# Reading a nanobody interface with a TfoX/Sxy family protein

The starting design is a 122-residue nanobody that sits against the strands and neighbouring loops of a TfoX/Sxy family protein from Eubacteriales. The target sequence may represent just one domain.

Target: MASSAEYVQFVCEQMRGAGEVTCRKMFGDYCLYCNGKVLGLVCDDVVYLKPTPTVQQRLPDAPRLPPYQGARPQVVLEELEDTDFLTQLIGDMWTELPFPKPKKAKRDAK

Starting nanobody: QVQLQESGGGLVQAGGSLRLSCAVSGSISSFNFLDWYRQAPGKQRELVASLIDGEFTFYADSVKGRFTITRDNAKNTVYLQMNSLKPEDTAVYYCHAIILLGGPGAKPPEYWGQGTQVTVSS

Backbone model:
Amino acid sequence: MASSAEYVQFVCEQMRGAGEVTCRKMFGDYCLYCNGKVLGLVCDDVVYLKPTPTVQQRLPDAPRLPPYQGARPQVVLEELEDTDFLTQLIGDMWTELPFPKPKKAKRDAK
Amino acid sequence: QVQLQESGGGLVQAGGSLRLSCAVSGSISSFNFLDWYRQAPGKQRELVASLIDGEFTFYADSVKGRFTITRDNAKNTVYLQMNSLKPEDTAVYYCHAIILLGGPGAKPPEYWGQGTQVTVSS
């Protein structure tokens, strides 16, 4: 839907205080990412954030819903107008996001 | 530098199963998007399955419930488990990956394998 792309662009703009926030379209849904890390999804104009400790702590009353059937519940982000809040939320969640440092399991290439 | 190599394709009867493998030269945990595409004769290449950060999975409607994408970080390999195969699944299957790397405005690097043929006989 044309409004979904426009909505996703708006979402990215509201979060831009935290870094370069962009998206990748996946069939009819979007994946949001910032500075090399995936933040979450936009499915049917609903923003779902990965449930990092920061996101869960700062959005304790937010709905936790699967973005699609079979997915693990993610945190629904409803507040998109308070850009100072978003900058802090996204910036802090970013430090918790995914690549836990991989164990150096492959030194045998020497 | 990064290379993707598919294997596991072949001829299978309808209703059967195959597991495709894609070996990644380098650390697979560096790839934010790991995808399988396919291209049937006379058709455009289409996305079949996507795995985002080892967590989110997306599937084309035509394969939901039958195909499963996974990865094994220790083996630097992404898999596509294909069950209940139909003749319509006959295609060359391609492994695809994206690293969300690069500065503002830069297009993230993406990589393609050479493909493996899957043929499903009726």

Residues are numbered sequentially along each chain, without an antibody numbering scheme. All structures and binding outcomes here are computed, and none is measured.

The nanobody's CDR1 and CDR3 loops meet target residues including R24, C31 and Y33. CDR2 lies across target M26, V38 and L41 and reaches K50, Y68 and R72. Framework residues L47 and A60 join CDR2's F58 around target F27. Every replacement below is in the nanobody.

## 1. F33→Q

Q: What happens with F33→Q in CDR1?

A: Predicted binding is far weaker. The phenylalanine rests against target R24 and C31, whereas glutamine hydrogen-bonds to R24 and touches M26. Binder D35 also loses its salt bridge to R24. The new hydrogen bond seems a poor trade for the ring and the charge pair.

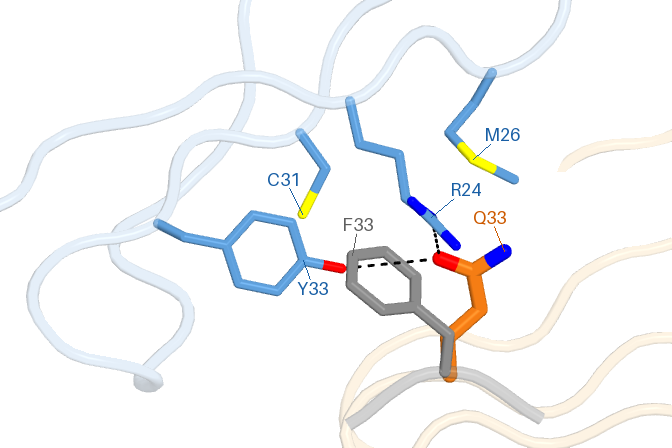
F33→Q near target R24, M26, C31 and Y33, with the old side chain gray, the new one orange and target residues blue. Each close-up shows one of several predicted models, with close polar atoms joined by dashes; the text goes by what most predictions agree on, which may be fewer bonds.

## 2. S50→R

Q: How does S50→R in CDR2 fare?

A: The candidate is predicted to bind far worse. Serine only grazes target R24 and M26, and with arginine no reliable pose emerges. A long, positive side chain may crowd this spot and repel R24.

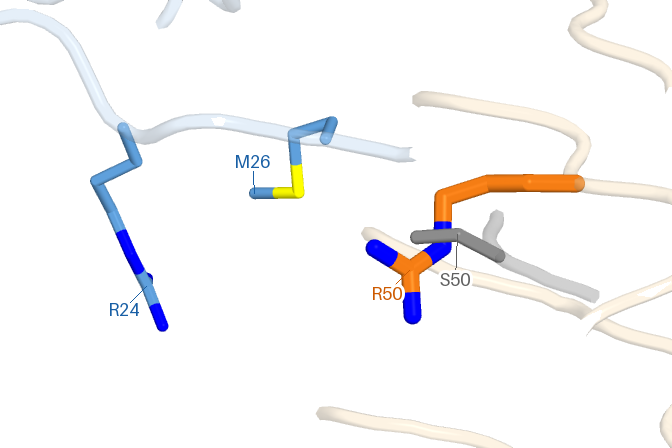
S50→R beside target R24 and M26.

## 3. D53→V

Q: What follows from D53→V in CDR2?

A: The modelled interface deteriorates sharply. Aspartate touches target V38 and forms a salt bridge with K50. Valine cannot pair with that lysine, which may be why the candidate's placement becomes uncertain.

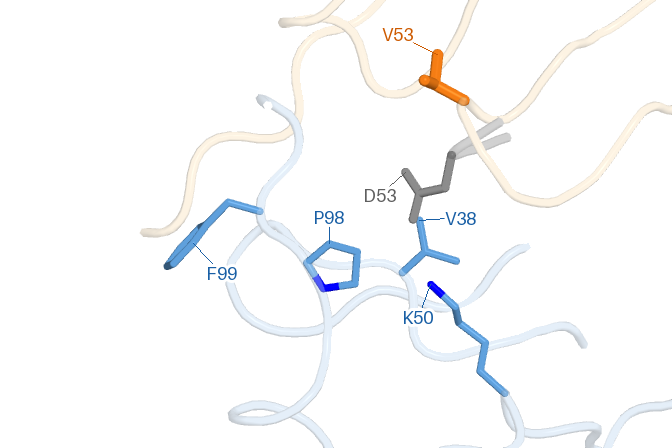
D53→V near target V38, K50, P98 and F99.

## 4. D53→S

Q: And D53→S at the same position?

A: Predicted binding is again far weaker, and no dependable pose is found. Serine is polar but short and neutral, so polarity alone appears not to replace the charge facing target K50.

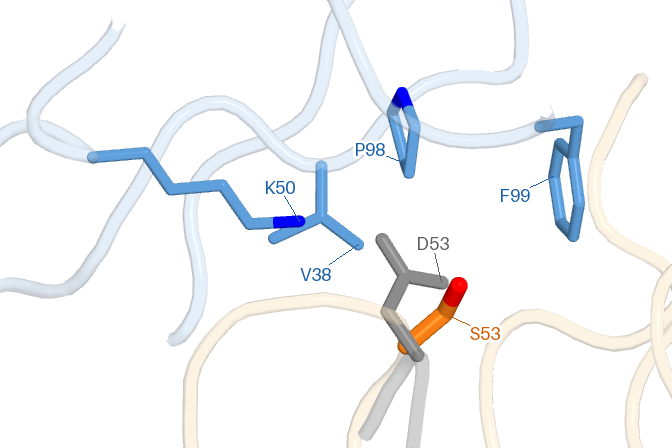
D53→S laid onto the earlier design's pose, near target V38, K50, P98 and F99.

## 5. E55→G

Q: What does E55→G do in CDR2?

A: This candidate is predicted to bind worse. Glutamate lies against target R72 and forms a salt bridge with it, while glycine merely brushes Y68. Binder F56 gains contacts with target P67, Y68 and A71, but these apparently do not cover the loss.

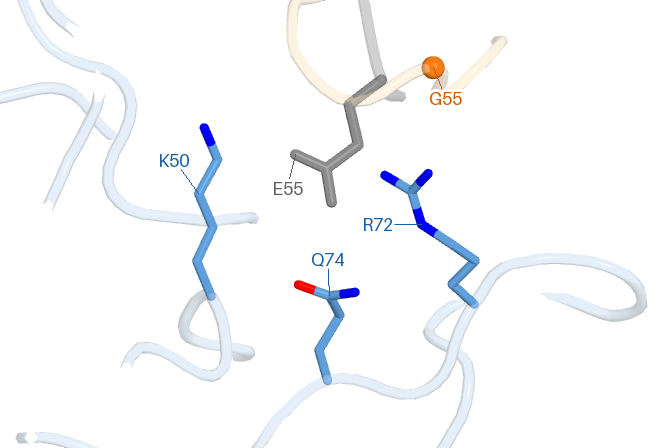
E55→G near target K50, R72 and Q74.

## 6. F56→V + I98→W

Q: How does F56→V + I98→W, spanning CDR2 and CDR3, compare?

A: The modelled interface deteriorates greatly. Beforehand, F56 meets target L41 and Q74, and I98 leans on R24; afterwards, the pose is unresolved. Valine may leave a gap, or tryptophan may crowd R24, but the two effects cannot be separated.

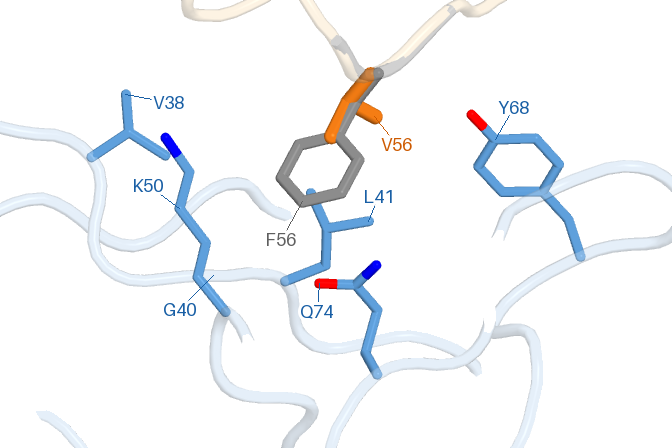
F56→V laid onto the earlier design's pose, near target V38, G40, L41, K50, Y68 and Q74.

## 7. F33→R

Q: What is the effect of F33→R in CDR1?

A: Predicted binding is much weaker. The ring against target R24 and C31 is removed, and no trustworthy pose remains. Charge repulsion may contribute, but neutral glutamine also fares poorly, suggesting that the ring itself matters.

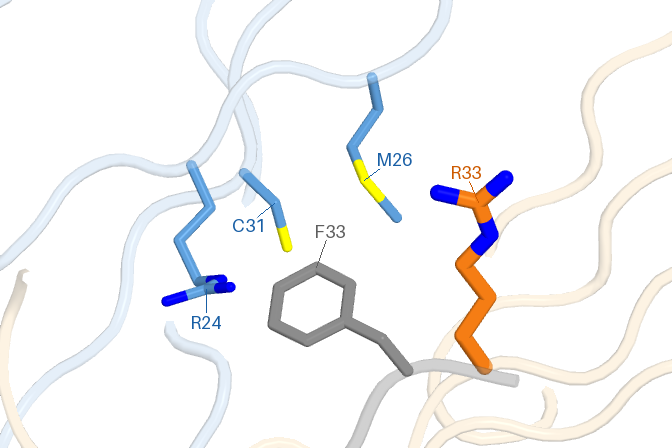
F33→R near target R24, M26 and C31.

## 8. L100→Y

Q: What comes of L100→Y in CDR3?

A: The nanobody is predicted to bind far worse. Leucine nestles against target Y33 and G36, while the tyrosine candidate cannot be placed with confidence. Its longer, rigid side chain may not fit so close to the target backbone.

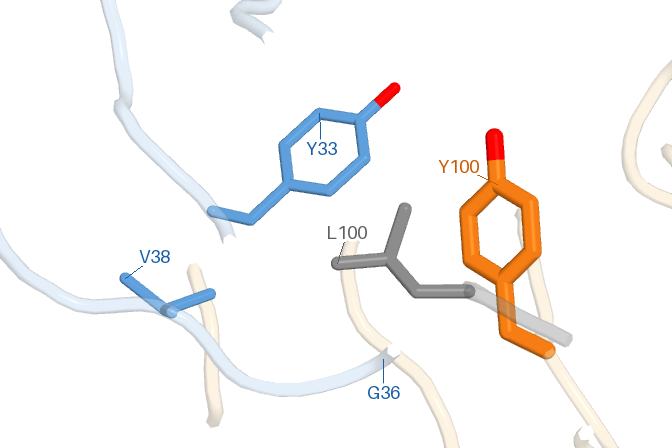
L100→Y laid onto the earlier design's pose, near target Y33, G36 and V38.

## 9. E55→R

Q: How does E55→R in CDR2 turn out?

A: The modelled interface deteriorates severely, leaving no clear pose. The glutamate that pairs with target R72 becomes a like charge. Together with the glycine result, this suggests a preference for an acid here.

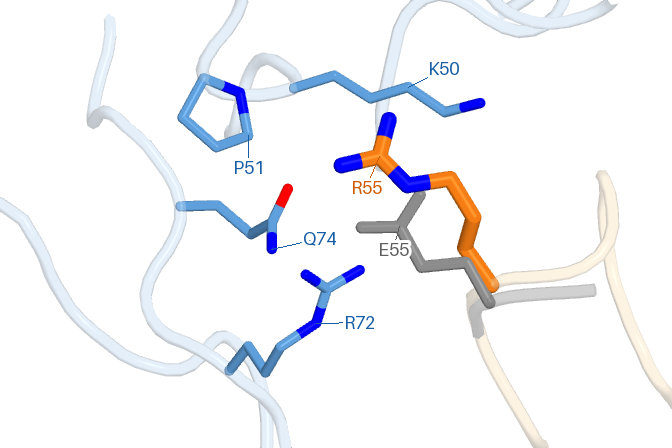
E55→R laid onto the earlier design's pose, near target K50, P51, R72 and Q74.

## 10. F56→W

Q: What happens with F56→W in CDR2?

A: Predicted binding is stronger, and this becomes the best design so far. Tryptophan keeps phenylalanine's contacts with target L41 and Q74 and adds V38, G40, K50 and Y68. The larger ring system probably fills the space between strand and loops more completely. Binder S30 also gains a hydrogen bond to the backbone of target K101.

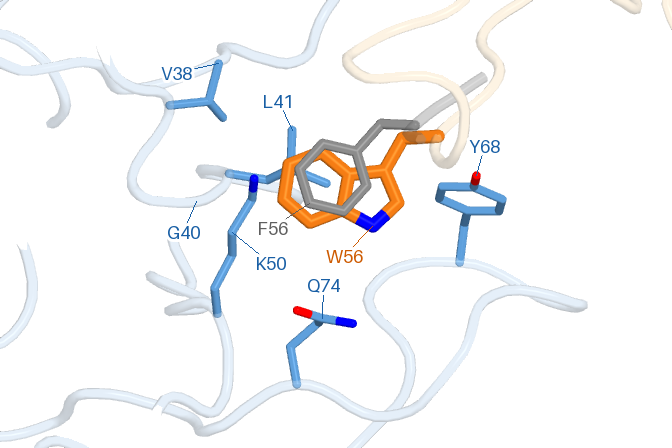
F56→W among target V38, G40, L41, K50, Y68 and Q74.

## 11. S29→L

Q: With W56 in place, what does S29→L do in CDR1?

A: Predicted binding is about the same, so the replacement is not kept. Serine has no stable target contact. Leucine reaches target K101, but binder S30 loses its hydrogen bond to that residue, and the two changes may cancel.

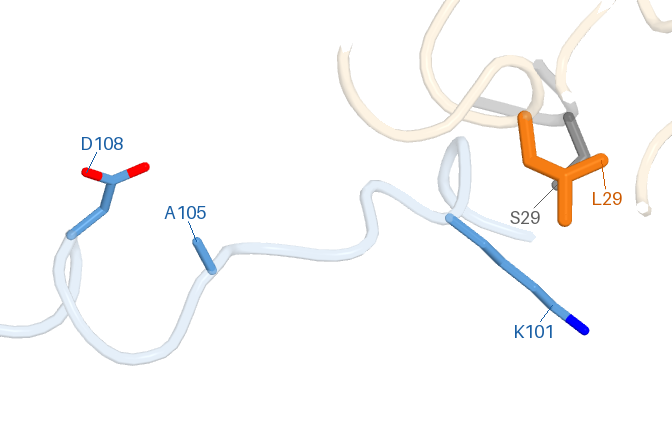
S29→L near target K101, A105 and D108.

## 12. L101→A

Q: How does L101→A in CDR3 fare?

A: The modelled interface improves, making W56 with A101 the best design so far. Leucine only skims target G36, and alanine makes no lasting contact. The contacts do not explain the gain.

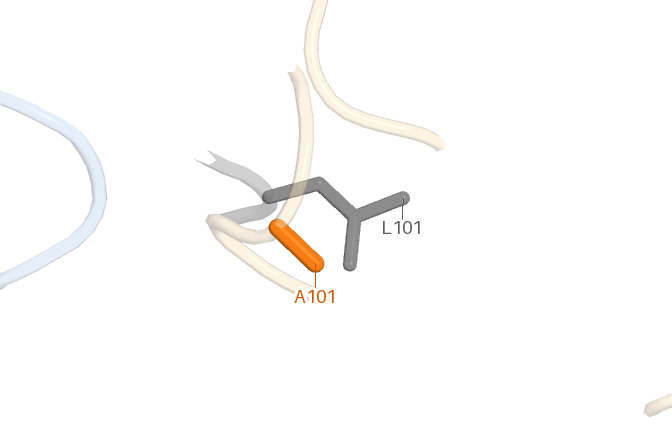
L101→A, with no target residue close enough to be drawn.

## 13. I52→R

Q: What follows from I52→R in CDR2?

A: This candidate is predicted to bind much worse. Isoleucine sits on a nonpolar patch formed by target M26, C31 and V38, and arginine yields no credible pose. Burying a charge there is probably costly.

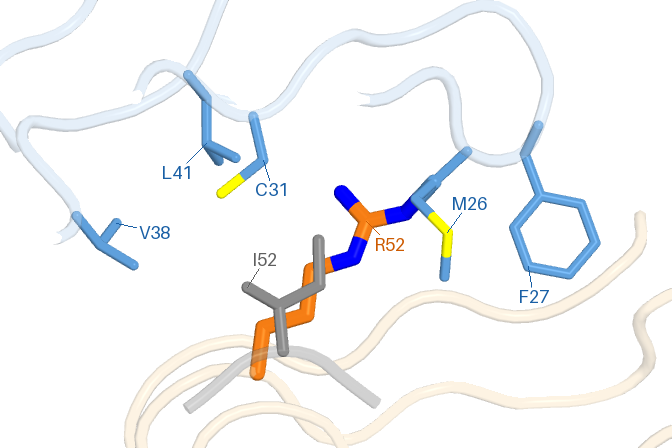
I52→R near target M26, F27, C31, V38 and L41.

## 14. D35→L + E55→Q

Q: What is the result of D35→L + E55→Q, in CDR1 and CDR2?

A: Predicted binding is far weaker, with the pose left in doubt. D35 pairs with target R24 and E55 with R72, and neither neutral substitute can form a salt bridge. Losing both pairs is a plausible cause, though each one's share is unknown.

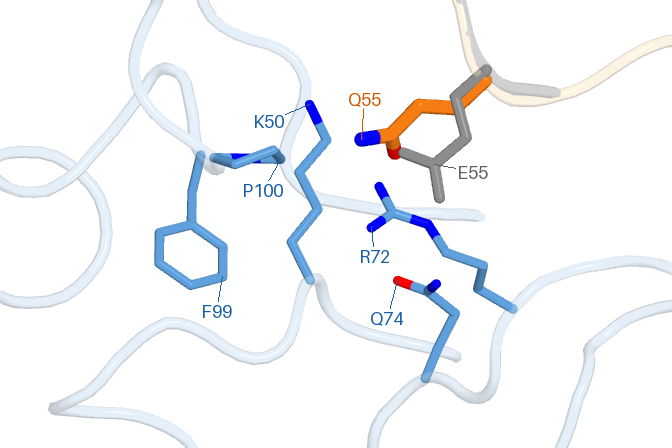
E55→Q laid onto the earlier design's pose, near target K50, R72, Q74, F99 and P100.

## 15. T57→K

Q: What does T57→K do in CDR2?

A: The modelled interface holds about level, and T57 stays. Both residues make a backbone hydrogen bond to target Y68, so the side chain probably matters little to this contact.

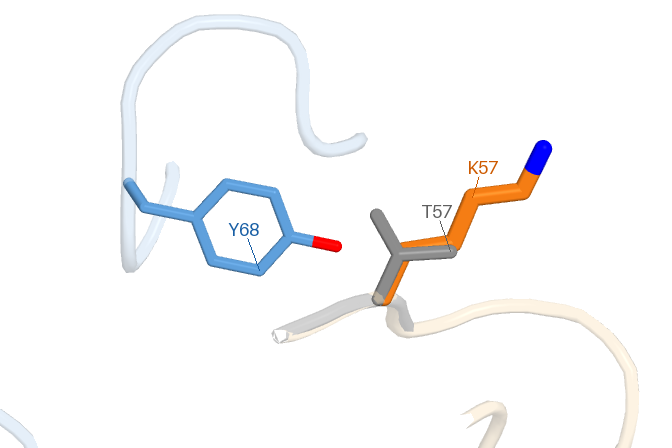
T57→K beside target Y68.

## 16. S29→L + I99→D

Q: How does S29→L + I99→D, in CDR1 and CDR3, compare?

A: The candidate is predicted to bind better and becomes the best design so far. Unlike serine, L29 touches target P102. Position 99 has no consistent target contact as either residue, and binder G105 loses its backbone hydrogen bond to target E20. S29→L alone changes little in candidate 11, but that design lacks A101, so neither replacement can take sole credit.

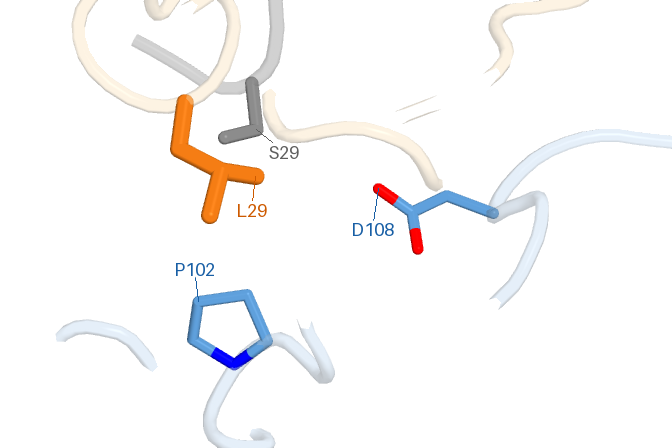
S29→L near target P102 and D108.

## 17. D53→I

Q: What comes of D53→I in CDR2?

A: The modelled interface deteriorates steeply, and no settled pose is found. Isoleucine might suit target V38, but it cannot keep aspartate's salt bridge to K50. As with valine and serine, the missing charge is the likely cause.

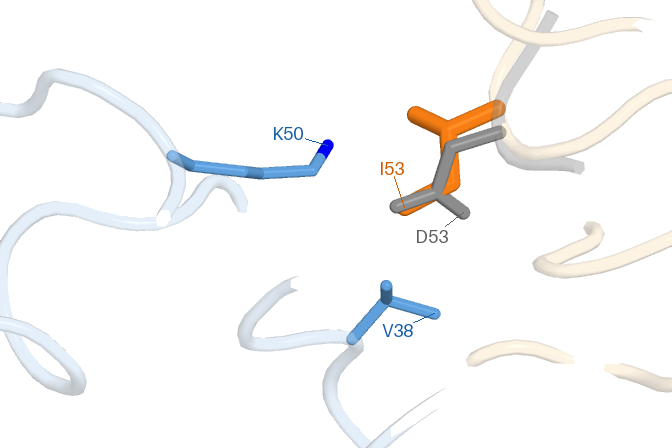
D53→I beside target V38 and K50.

## The resulting design

Candidate 16 is the best overall, carrying S29→L + F56→W + I99→D + L101→A. It is predicted to bind far better than the start, and its interface is modelled with confidence.

Final nanobody: QVQLQESGGGLVQAGGSLRLSCAVSGSILSFNFLDWYRQAPGKQRELVASLIDGEWTFYADSVKGRFTITRDNAKNTVYLQMNSLKPEDTAVYYCHAIDLAGGPGAKPPEYWGQGTQVTVSS

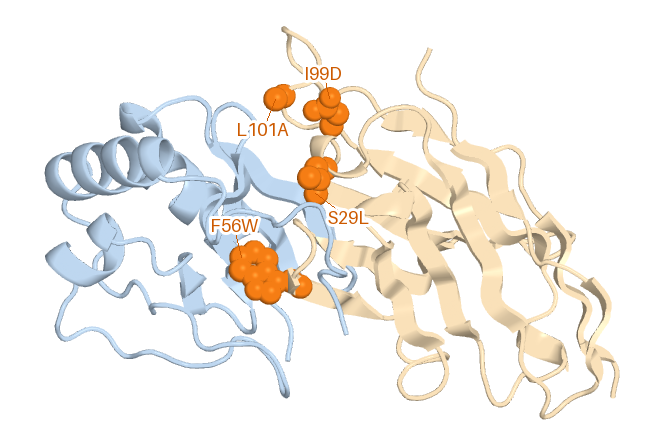
The final complex, with the target pale blue, the binder pale orange and side chains that differ from the start as orange spheres.

## What this target wants

The predictions favor a nonpolar and aromatic core. Binder I52 covers target M26, C31 and V38, binder F33 rests on R24 and C31, and binder L100 fits against Y33 and G36. At position 56, they favor tryptophan, reaching from target V38 and L41 to Y68 and Q74. Binder L47, F58 and A60 surround target F27 but are untested.

Around that core, they favor acids facing the target's positive residues. The evidence is clearest for binder D53 opposite K50. Binder D35 opposite R24 is replaced only as part of a pair. Binder E55 also appears worth keeping, although its bridge to R72 is not among the final design's contacts.

Position 57 tolerates threonine or lysine, alanine is favored over leucine at 101, and L29 and D99 are supported only together. The predictions argue against removing the acids, putting arginine at 33, 50, 52 or 55, and swapping F33 for glutamine or L100 for tyrosine.